Client: The target is V-type ATP synthase subunit F from a Micrarchaeota archaeon: MRIGVLGKKDFCIGFYVAGIPDVYIVDTNEEFNQKLKEMLSDDTMGVIFLDERFTIDRAVHKFYLNKSKAIIVYLNEIDQIKKELKDALGIEVLK

The starting minibinder is: NEEEELLERIKQIAFAIDEKGKLVVIWFGEDGEILGVVEVPIPKKLLKKFLSLDFESDPKEIAEVKKELMEIGLNAIAEDIKEELKEQ

Consultant: All structures and changes in binding here are computed, without confirmation by measurement.

Client: In the first trial, does the Q12M, K66L variant retain, exceed or fall short of the starting design's binding?

Consultant: It is predicted to fall short. Binder Q12 hydrogen-bonds to the backbone of target A18, while binder K66 rests against target V17 and A18. The variant cannot be placed reliably. Methionine lacks glutamine's amide, which may matter, but either substitution could be responsible.

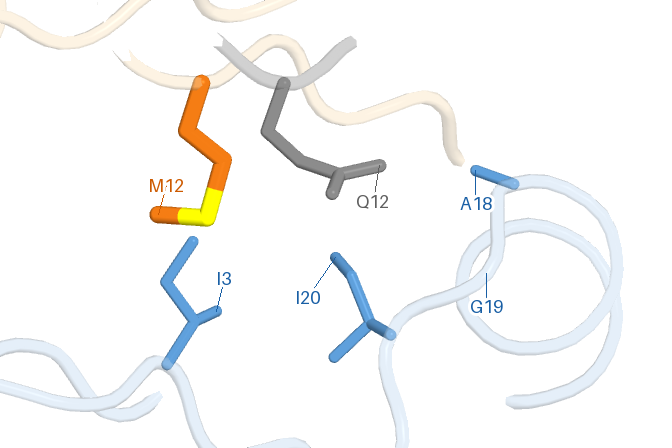
Q12M overlaid on the earlier pose near target A18 and I20, with the old side chain gray, the new orange and target residues blue. Throughout, dashed lines are the polar contacts of just the one model drawn; the discussion ignores those that don't recur across predictions.

Client: I'm thinking about I34F with E39F. Worth it?

Consultant: Probably not; binding is predicted to fall. Binder I34 lies against target V47 and L85, and binder E39 against target I78. Two bulky rings might crowd these hydrophobic residues, though the variant's position is too uncertain to tell.

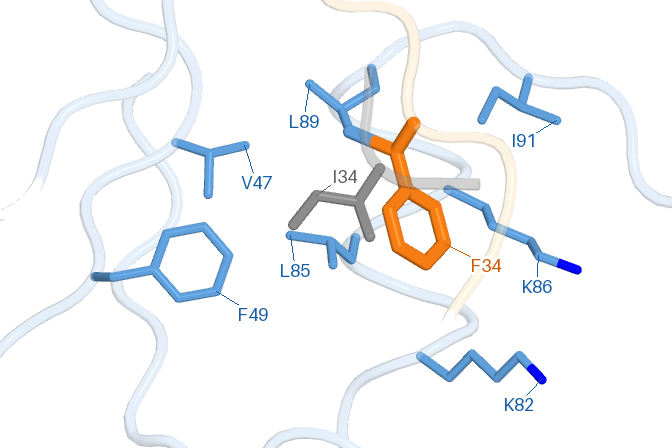
I34F near target V47, F49 and L85.

Client: Is complex formation favoured or disfavoured by V37I with F55I?

Consultant: Favoured, in the prediction, so this becomes the current lead. Binder I37 keeps valine's contacts with target I78 and I81 and, being one carbon larger, also reaches K82. In a binder loop, I55 still meets target Y16 and I25 but gives up I13. The added reach may help, although neither substitution appears alone.

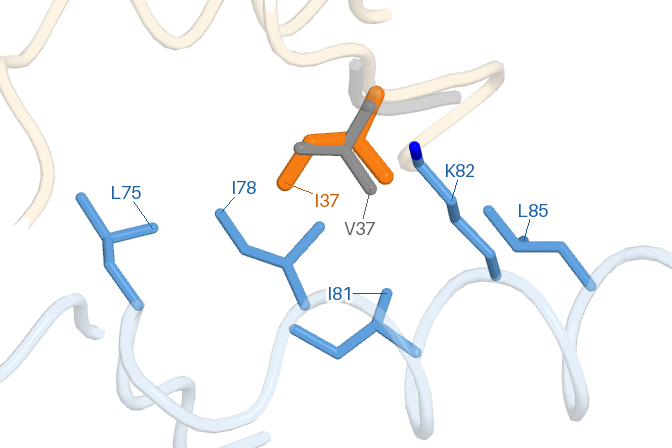
V37I beside target I78, I81 and K82.

Client: Do I26K, G32V, F50I and E87Y together weaken the interaction?

Consultant: Yes, the predicted weakening is large, and no dependable arrangement emerges. In the current lead, binder I26 sits against target F15 and F49, and binder F50 against target I13 and G14; binder G32 and E87 only graze the target. Burying lysine's charge among aromatic rings is a plausible cost, but the other substitutions may contribute.

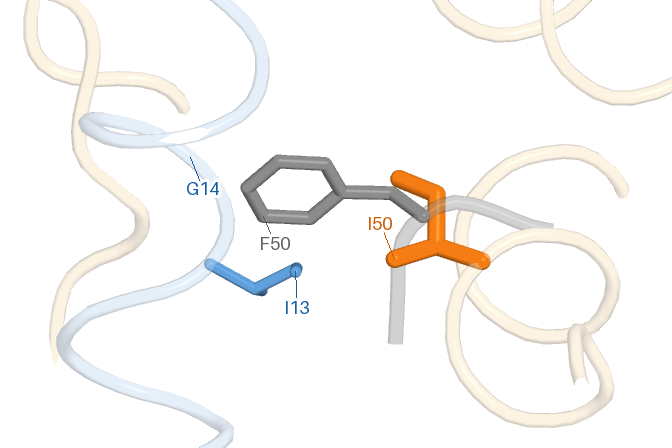
F50I overlaid on the earlier pose beside target I13 and G14.

Client: Categorise F15M: affinity-enhancing, affinity-reducing or affinity-neutral.

Consultant: Strongly affinity-reducing, by prediction. Binder F15, on the first strand, lies over G14 and A18 of a target helix and shares a backbone hydrogen bond with the target's own F15. Those small residues leave room for a flat ring. Flexible methionine gives no trustworthy pose, suggesting that hydrophobicity alone is insufficient.

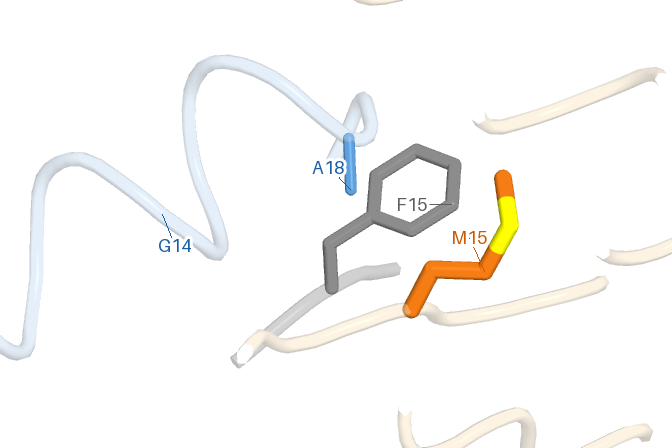
F15M beside target G14 and A18.

Client: Does F15H retain, exceed or fall short of the current lead's binding?

Consultant: It is predicted to fall far short, with the binder's placement unresolved. Histidine keeps a flat ring, but a smaller, more polar one, which probably suits the surface at target G14 and A18 poorly.

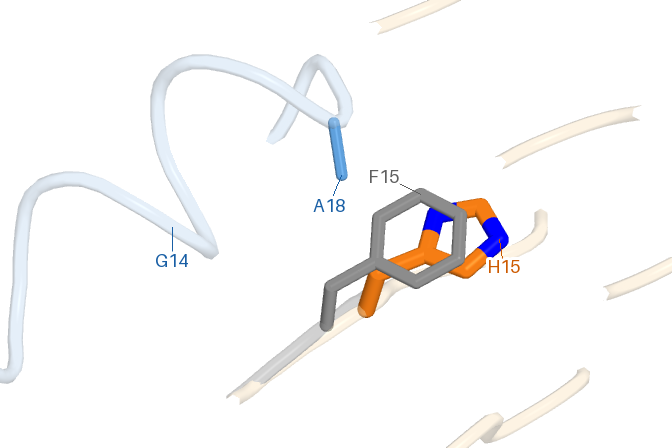
F15H beside target G14 and A18.

Client: Is F15Y with G36A worth it?

Consultant: Probably not; a large drop in binding is predicted, without a convincing complex. Tyrosine adds a hydroxyl to the ring over target G14 and A18, while alanine adds a methyl where binder G36 skims target L85. Either addition might lack room.

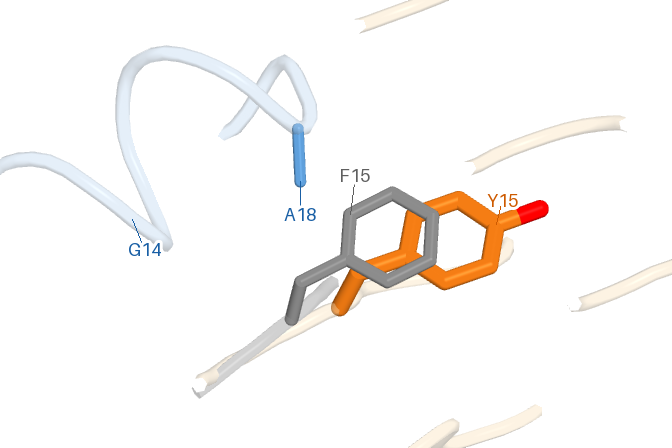
F15Y beside target G14 and A18.

Client: Does A16T favour or disfavour complex formation?

Consultant: It is predicted to favour it and joins the current lead. Binder T16 keeps alanine's contact with target F15 and adds a hydrogen bond to the backbone of target F11. Elsewhere, binder L53 gains a backbone hydrogen bond with target K9. Threonine's hydroxyl probably helps by supplying a polar anchor with little extra bulk.

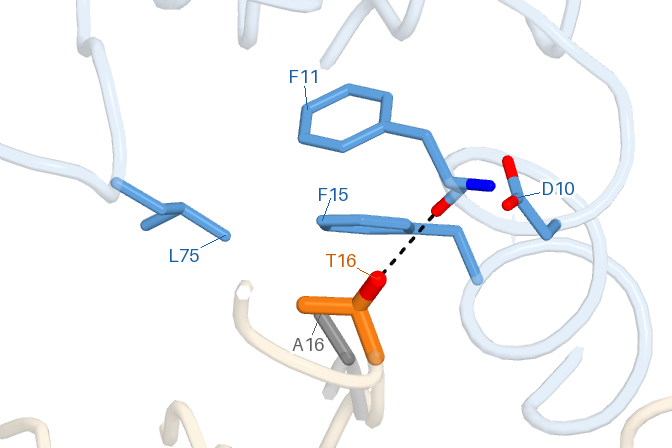
A16T near target F11 and F15.

Client: Does V38I weaken the interaction?

Consultant: No, the predicted interaction is essentially unaffected, and the current lead keeps valine. Binder V38 only brushes target K82, and isoleucine makes no lasting contact. Binder L51 gains a backbone hydrogen bond with target K9, and binder E84 meets target K86, without evident benefit.

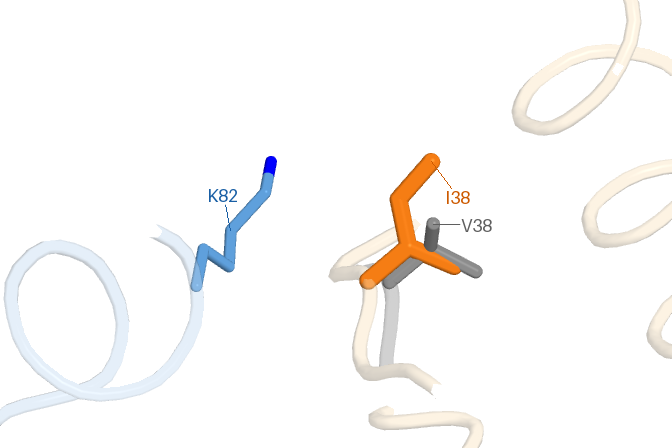
V38I near target K82.

Client: How would you categorise F15I, I55A, E79Q and E84P together?

Consultant: As sharply affinity-reducing in the prediction, which settles on no clear pose. The binder loses its ring over target G14 and A18 and shortens the side chain touching target Y16 and I25. Binder E79 and E84 make no consistent target contact, but proline could disrupt their helix. Losing F15 might suffice, given F15M and F15H.

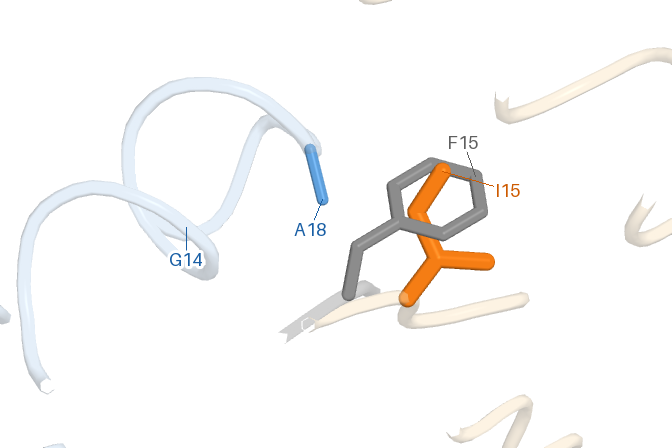
F15I beside target G14 and A18.

Client: How does F28Y compare with the current lead?

Consultant: Its predicted binding falls far short. Binder F28, on the second strand, nestles against I3 and F49 in the target's strands. Tyrosine adds only a hydroxyl, yet the pose becomes unreliable. That patch probably offers the hydroxyl too little space or no hydrogen-bonding partner.

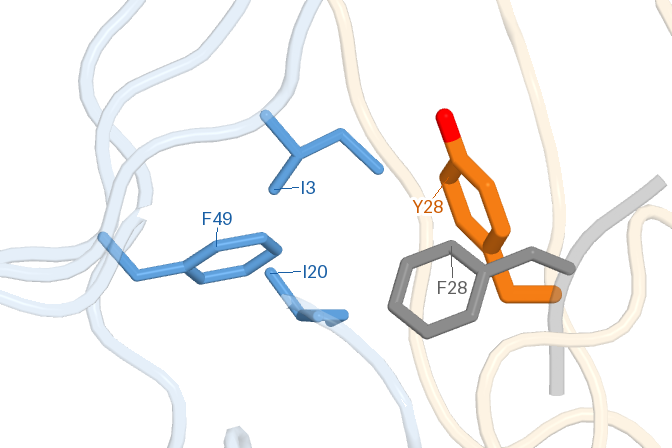
F28Y near target I3, I20 and F49.

Client: I'm considering Q12N, F15I, T16S and S52L. Worth it?

Consultant: Probably not; binding is expected to fall steeply, and the variant's contacts are uncertain. Asparagine shortens the binder's reach toward the backbone of target A18, serine drops threonine's methyl near target F15, and the binder's F15 ring disappears again. Binder S52 hardly meets target K9. Their separate effects are unknown.

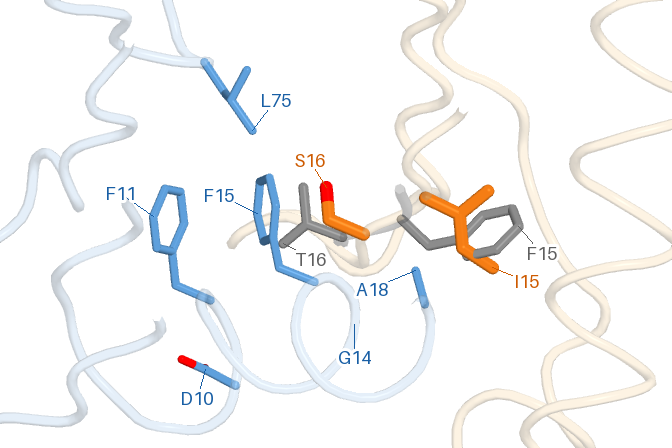
T16S and F15I overlaid on the earlier pose near target F11, G14, F15 and A18.

Client: Is complex formation favoured or disfavoured by A14G?

Consultant: Favoured, computationally, and the current lead takes it on. Binder A14 presses against target F15, whereas glycine only lightly touches target F15, A18 and I20. These contacts do not explain the gain; perhaps removing the methyl lets the strand settle more comfortably.

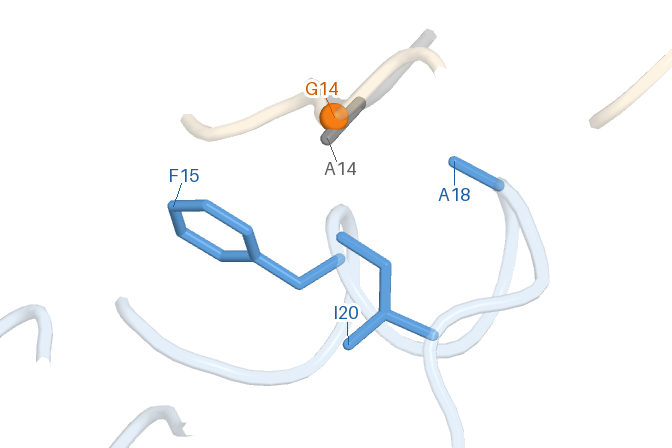
A14G near target F15, A18 and I20.

Client: Do T16A, D31F, I37V and I55K weaken the interaction?

Consultant: Yes, severely, according to a prediction that yields no secure placement. T16A removes the hydroxyl that bonds to target F11, and I37V trims the side chain reaching target K82. D31F puts a ring by target M1, and I55K brings charge to target Y16 and I25. Only position 16 has separate evidence, which favours threonine.

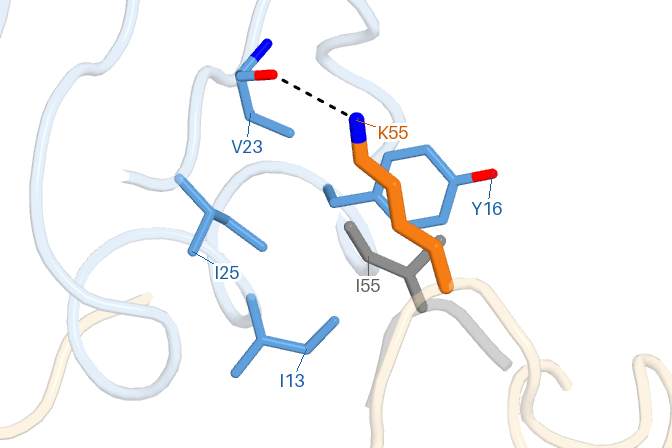
I55K near target I13, Y16 and I25.

Client: Which category fits Q12L, I26K, D54I and E84L together?

Consultant: Heavily affinity-reducing, as modelled, with the complex poorly defined. Leucine cannot make binder Q12's side-chain hydrogen bond to target A18, and lysine again replaces binder I26, here against target F15, F49 and L75. Binder D54 and E84 are only in glancing contact, so the first two substitutions are likelier causes, though neither is isolated.

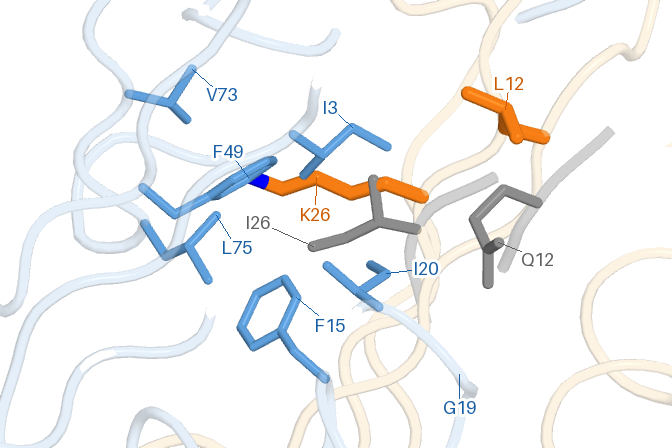
Q12L and I26K overlaid on the earlier pose near target F15, I20, F49 and L75.

Client: Does the N1S, V24I, F50L, K66R variant retain, exceed or fall short of the current lead's binding?

Consultant: It is predicted to exceed it, so all four carry forward. Binder I24 adds target L75 to valine's contact with I78. Binder L50 keeps target I13 and G14 and adds V17. Binder R66 gives up lysine's contact with target A18 but stays against V17 and hydrogen-bonds to its backbone. Binder V65 and M70 now meet target V17 and A18, respectively, while position 1 stays clear of the target. Fuller coverage around V17 may help, but no single substitution can be credited.

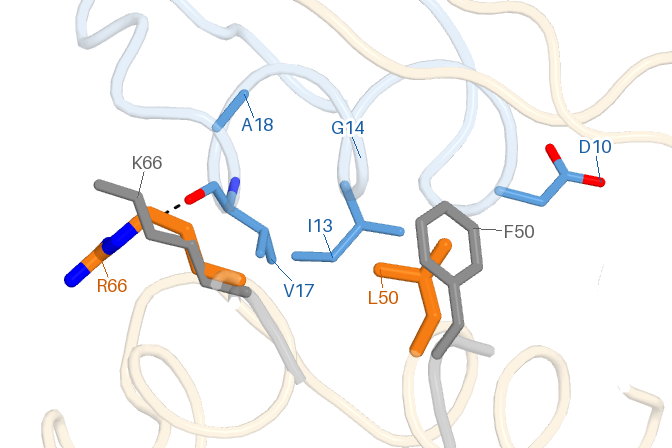
F50L and K66R near target I13, G14, V17 and A18.

Client: Which design is best overall?

Consultant: That last variant, carrying N1S, A14G, A16T, V24I, V37I, F50L, F55I and K66R. It has a confidently modelled interface and is predicted to bind far better than the starting design: SEEEELLERIKQIGFTIDEKGKLIVIWFGEDGEILGIVEVPIPKKLLKKLLSLDIESDPKEIAEVRKELMEIGLNAIAEDIKEELKEQ

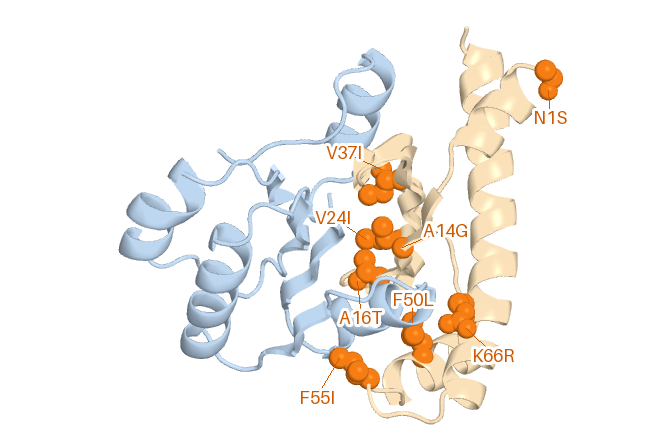
The final complex, with the target pale blue, the binder pale orange and side chains that differ from the start as orange spheres.

Client: What does this target want from a binder?

Consultant: The predictions favour closely fitted hydrophobic side chains with a few bonds to the target's backbone. The clearest preferences are phenylalanine at binder 15, over target G14 and A18, and at 28, against target I3 and F49. Threonine at binder 16 and glycine at 14 each improve on alanine.

With less certainty, since these positions change only in combination, they favour isoleucines at binder 24, 26, 34 and 37 along the surface formed by target F49, L75, I78, I81 and L85. Likewise, binder L50 and I55 cover the area around target I13, Y16 and V17, while binder Q12 and R66 bond to the backbone of target A18 and V17.

They argue against replacing binder F15 or adding a hydroxyl to F28 and, more tentatively, against lysine at 26 or 55 and losing glutamine at 12.